# Mutating a helical minibinder against a MerR-type domain

A leucine lies on a strand of the target, followed directly by an arginine and an isoleucine, in a site bordered by acidic loops and helices. The target is an HTH MerR-type domain-containing protein from Beijerinckiaceae bacterium RH AL1, and the binder is a 77-residue minibinder.

Target sequence: MAIDLLPDEKSIAQTAKEFGVSFRTLRFYESKGLIKPLRIGTSRIYTSDDRVRLKLIATGKRLGFSLAQIHELIGEAAMKSEADESERAAGSSLTELLSKDQIGQQLQIIERQREEIDQSIAELKQILQRDTTSST

Starting binder: MSKKEKKRRKKYRRIARANFRKILRLGRVLVRTIKYFAENGGGDPGNKKQFREDSADVISRMLDHIRRYNKAMKKLA

Computed backbone of the complex, before any changes:
Amino acid sequence: MAIDLLPDEKSIAQTAKEFGVSFRTLRFYESKGLIKPLRIGTSRIYTSDDRVRLKLIATGKRLGFSLAQIHELIGEAAMKSEADESERAAGSSLTELLSKDQIGQQLQIIERQREEIDQSIAELKQILQRDTTSST
Amino acid sequence: MSKKEKKRRKKYRRIARANFRKILRLGRVLVRTIKYFAENGGGDPGNKKQFREDSADVISRMLDHIRRYNKAMKKLA
């Protein structure tokens, strides 16, 4: 039996395509309570609320936060969205939910990672400057 | 009415409308869930358990939105 989707509803396939993730990843996020798709029979239905959460997950992962940290922030975002803000404002970025201390700590982590990458680049450049095997 | 009170009331009317829309959407999901079970449940114990869990989840979400709707309406009283 086919399930007709309402305008704000998406299938697992549509959602996976939109966010560039596998079906397995979406089911993993569901199992961790990060998203809560509705179920009708064997079909999962993803709403605008799920897409907001998926945007927060994508941003949090890009900035290097753990899934546990992201889960906590999703809970805070849901509470704020339902209390005070329009549906448009509920799409607030993850960074609006973080304290200055949390942002500073994460920035430090990323800056250390950048320094490690810079050092690796410098080492590779040094190796390329050594023409030790091609001479003669 | 002051600009501040007018802005506050606009905020809470918006919150109330958003939650009311979610209640209505979840009501339609509940109807779709009931229809699916009536057409496909067939007395299988596994299907009865899944139906109870799915309907309970929808009802729980509806109750949350009802509570939020009522809270916003109290702010407008």

Every structure and binding effect described here is computed, and none is measured. Each variant is compared with its parent, the best design up to that point, and a mutation is carried forward only if it improves on that parent.

## R68N

Introduced into the starting design, R68N produces no net change in predicted binding. Arg68, on the binder's second helix, only grazes target Glu82. The shorter, neutral asparagine forms a hydrogen bond with that glutamate, but the bond brings no evident benefit, and arginine stays.

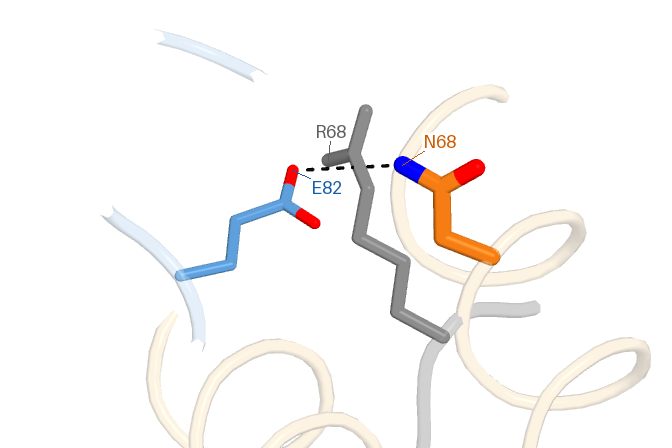
R68N beside target Glu82, with the old side chain in gray, the new one in orange and target residues in blue. Each close-up shows one of several predicted models, with close polar atoms joined by dashes; the text counts only contacts that most of the models share.

## R14K

The computed effect of R14K on binding is essentially null. The mutation preserves a positive charge on the first helix, and neither side chain holds a steady contact with the target.

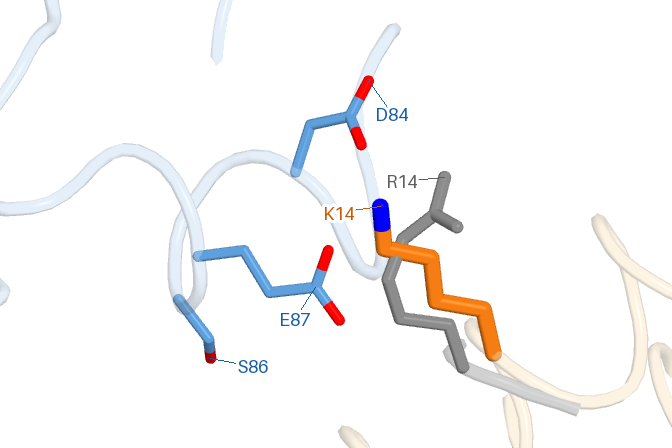
R14K with target Asp84, Ser86 and Glu87.

## R61K

R61K probably leaves the binder holding the target less tightly, according to the prediction. Arg61, on the second helix, donates a hydrogen bond to the backbone of target Lys36 and packs against Lys36 and Leu38. With lysine, the complex cannot be modelled with confidence. Since the charge is retained, the position seems to need arginine's longer reach and flat, hydrogen-bonding guanidinium group.

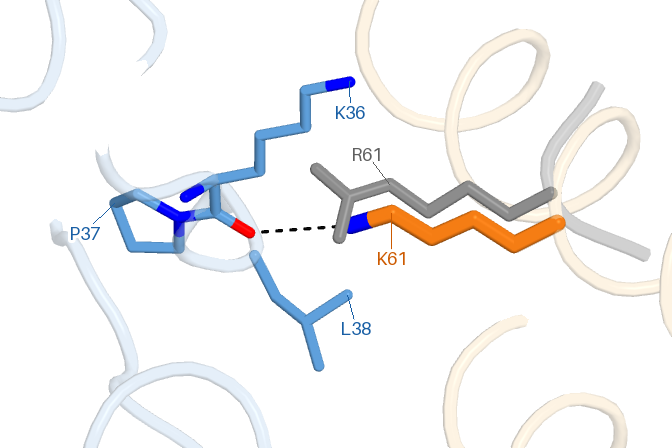
R61K with target Lys36, Pro37 and Leu38.

## R68Y

Applied to the parent, R68Y is predicted to be binding-neutral. Tyrosine gives up the arginine's faint contact with target Glu82 and finds no lasting replacement, apparently at no cost.

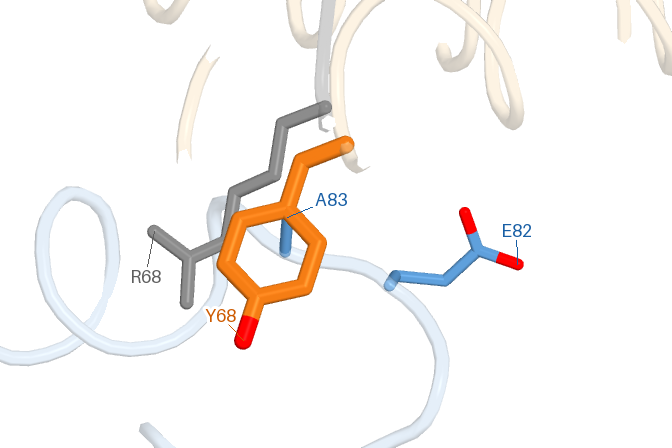
R68Y with target Glu82 and Ala83.

## N19Q

The expected effect of N19Q is that binding gets neither stronger nor weaker. Both amides at this first-helix position merely brush target Glu82. Binder Ala18 now packs against target Ala83, but the variant does not displace the parent.

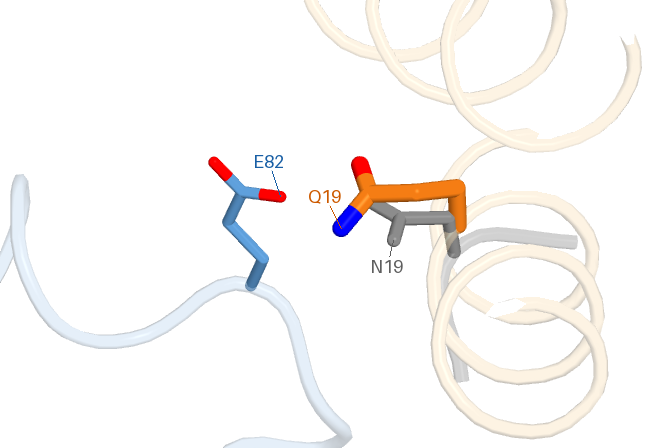
N19Q beside target Glu82.

## I15M

Put simply, I15M is predicted to leave the binder sticking much as before. Ile15, on the first helix, rests against target Ala83, whereas the more flexible methionine only skims Glu82. The small hydrophobic contact therefore looks dispensable.

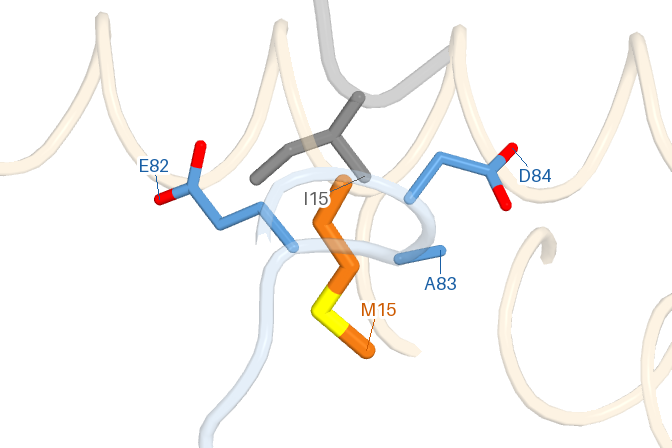
I15M with target Glu82, Ala83 and Asp84.

## K11R

In the parent, K11R yields no net change in computed binding. Lys11, early in the first helix, has no stable partner, while arginine packs against target Asp84 and forms a salt bridge with it. Binder Asn40 also gains contact with target Met1. Water may compete well for an ion pair on this charged loop, leaving little to gain, and lysine is retained.

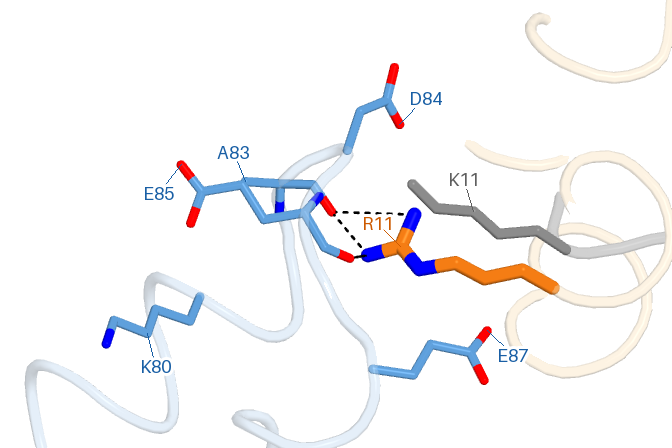
K11R with target Lys80, Ala83, Asp84, Glu85 and Glu87.

## D54Y

The predicted effect of D54Y on binding is unfavorable. Asp54, on the second helix, forms a salt bridge with target Arg39, and the tyrosine variant has no reliable modelled placement. Either the lost negative charge or the bulk of the ring could be responsible.

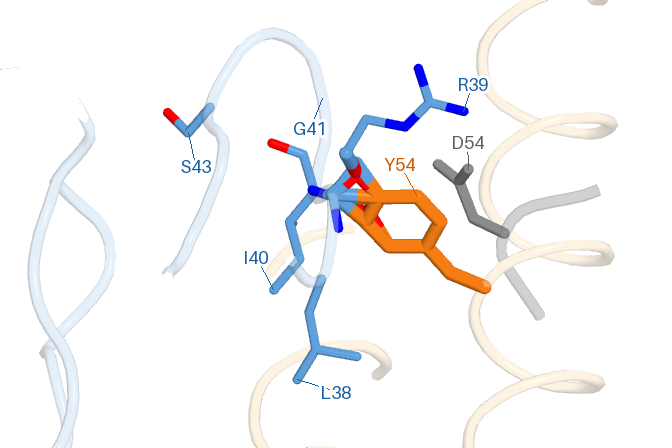
D54Y with target Leu38, Arg39, Ile40, Gly41 and Ser43.

## L26V

L26V probably loosens the binder's grip, as modelled. Leu26, on the first helix, packs against target Leu38, and with valine the binding geometry becomes uncertain. Valine is shorter and less suited to a helix, so it may fail to cover the target leucine or to support the surrounding structure.

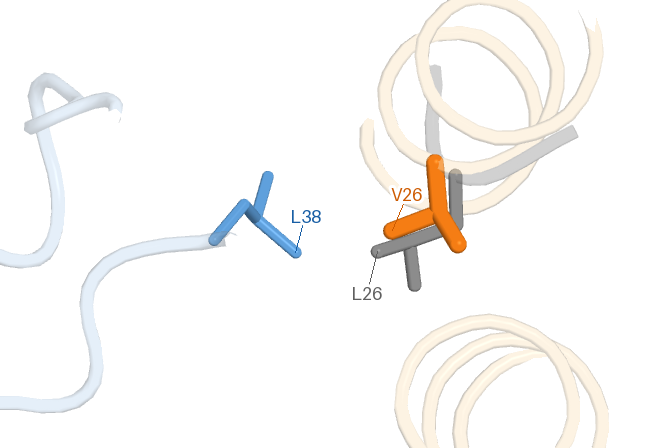
L26V beside target Leu38.

## E39D

Applied to the parent, E39D is neutral for predicted binding. It shortens an acidic side chain late in the first helix, and neither form engages the target consistently.

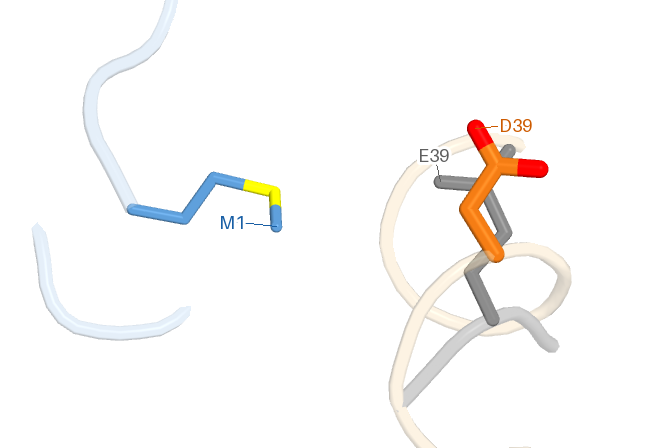
E39D with target Met1.

## R68K

With R68K, binding is expected to be neither stronger nor weaker. Lysine lightly touches target Ala78 and Ser81 in place of Glu82. Arginine, asparagine, tyrosine and lysine all fare alike here, which suggests that position 68 contributes little.

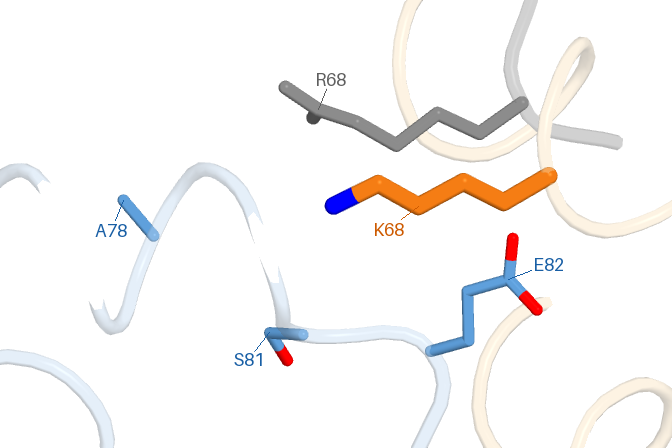
R68K with target Ala78, Ser81 and Glu82.

## T33S

In plain terms, T33S is predicted to make the binder stick more tightly. Threonine and serine at this first-helix position both make only glancing contact with target Arg39 and Ile40, but binder Tyr36, a turn away, now packs against Ile40. Removing a methyl group may let the helix settle closer to the strand, although the serine's own contacts do not explain the gain. This variant becomes the parent.

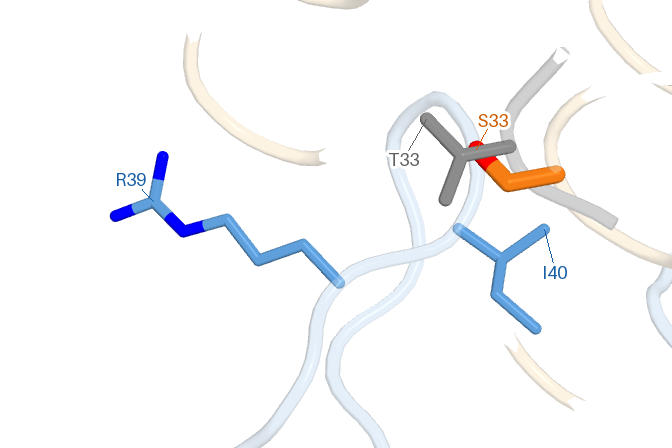
T33S with target Arg39 and Ile40.

## Y12N

Introduced into the new parent, Y12N produces no net change in modelled binding. Neither the ring nor the small amide keeps in touch with the target from this early part of the first helix, and tyrosine stays.

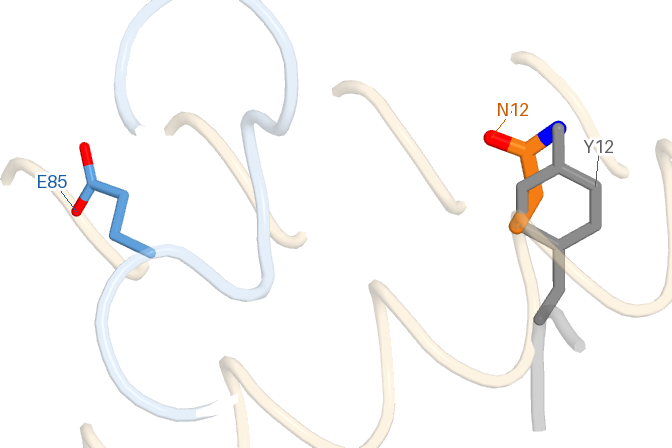
Y12N with target Glu85.

## V29F

The computed effect of V29F on binding is favorable. Val29, on the first helix, packs against target Leu38 and Ile40. Phenylalanine keeps both and extends to Arg39 and Ile45, while binder Arg32 loses its contact with Ile40. The broad nonpolar ring plausibly covers the strand surface more completely than valine can. V29F is carried forward with T33S.

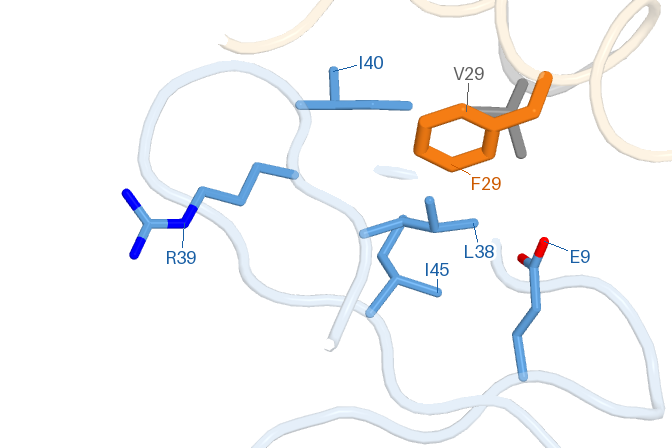
V29F with target Glu9, Leu38, Arg39, Ile40 and Ile45.

## F29I

F29I probably leaves the binder attached less tightly, the prediction indicates. Isoleucine reaches only target Leu38 and Ile40, as valine did, and binder Arg32 returns to Ile40. Hydrophobicity alone thus seems insufficient without the span of the ring, and Phe29 is kept.

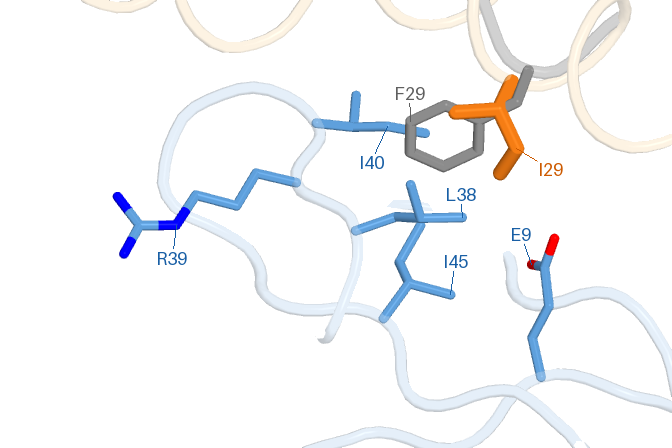
F29I with target Glu9, Leu38, Arg39, Ile40 and Ile45.

## V58F

Applied to the parent, V58F is predicted to disfavor binding. Val58, on the second helix, is only just in contact with target Leu38, whereas phenylalanine packs against it. Other contacts shift as well. Binder Phe29 and Asp54 both lose their packing on target Arg39, and Phe29 gains Glu9. Binder Arg32 trades target Leu6 for Ile40, and binder Arg25 forms a salt bridge with target Asp49. The added ring may crowd an already occupied surface and push its neighbors out of place, so valine stays.

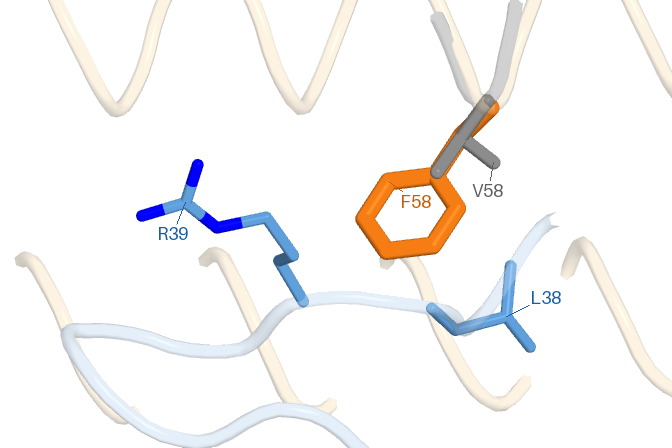
V58F with target Leu38 and Arg39.

## R25Y

The expected effect of R25Y is that binding gets stronger. Arg25, on the first helix, pairs with target Asp8 in the starting design but with Glu85 in the current parent. Tyrosine gives up that salt bridge, forms a hydrogen bond with target Glu9, and packs against Glu9, Leu38 and Thr47. A ring with a polar tip appears to suit this boundary between hydrophobic and acidic surface better than a flexible charge does. R25Y joins T33S and V29F in the parent.

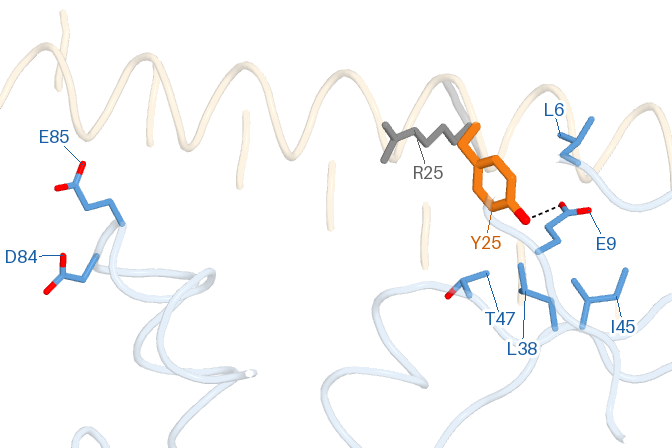
R25Y with target Leu6, Glu9, Leu38, Ile45, Thr47, Asp84 and Glu85.

## F29Y

Put simply, F29Y is predicted to make the binder stick less tightly. Tyrosine still packs against target Leu38, Arg39 and Ile40 and adds a hydrogen bond to the Arg39 backbone, but it no longer reaches Ile45. Binder Arg32 regains Ile40, while Leu26 loses target Leu38, and Arg61 loses both its hydrogen bond and its packing with target Lys36. Accommodating the hydroxyl may shift the binder enough to cost more than the new bond provides. Phenylalanine is retained.

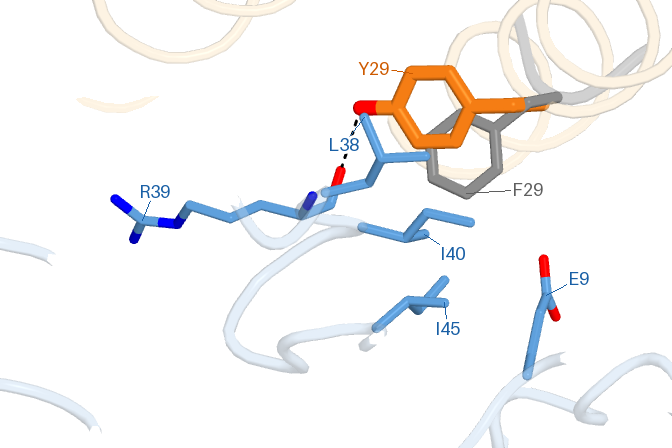
F29Y with target Glu9, Leu38, Arg39, Ile40 and Ile45.

## The resulting design

The best design is R25Y/V29F/T33S. It is predicted to bind far better than the starting design, and its interface is modelled with confidence.

Final binder: MSKKEKKRRKKYRRIARANFRKILYLGRFLVRSIKYFAENGGGDPGNKKQFREDSADVISRMLDHIRRYNKAMKKLA

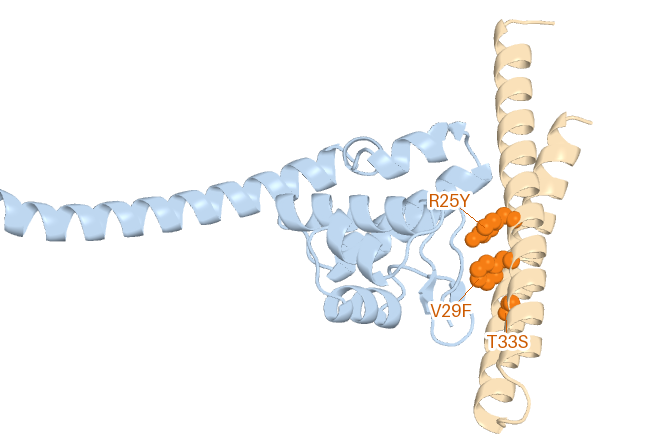
The final complex, with the target in pale blue, the binder in pale orange and side chains that differ from the start as orange spheres.

## What the target asks of a binder

The predictions favor close coverage of target Leu38, Arg39, Ile40 and Ile45 by the binder's first helix. Position 29 does best with phenylalanine, the only residue tried there that reaches Ile45. Leucine at 26 covers Leu38, and tyrosine at 25 links that leucine to the polar Glu9. A small serine at 33 is preferred to threonine, with Tyr36 lying against target Ile40.

On the second helix, the predictions favor arginine at 61 for the target Lys36 backbone, aspartate at 54 beside target Arg39, and the compact valine at 58. Binder Lys22 and Arg32 also form salt bridges with target Asp49 and Glu9, respectively, although neither is tested by mutation. The substitutions tried at binder positions 11, 12, 14, 15, 19, 39 and 68 make little difference, even when they add a polar bond to the acidic stretch around target Glu82 and Asp84.

The changes to avoid, by these predictions, are shorter side chains at 26, 29 or 61, a hydroxyl on the ring at 29, and bulky aromatics at 54 or 58. A new contact seems most useful when it extends coverage of the strand surface and leaves the contacts with target Lys36, Leu38 and Arg39 in place.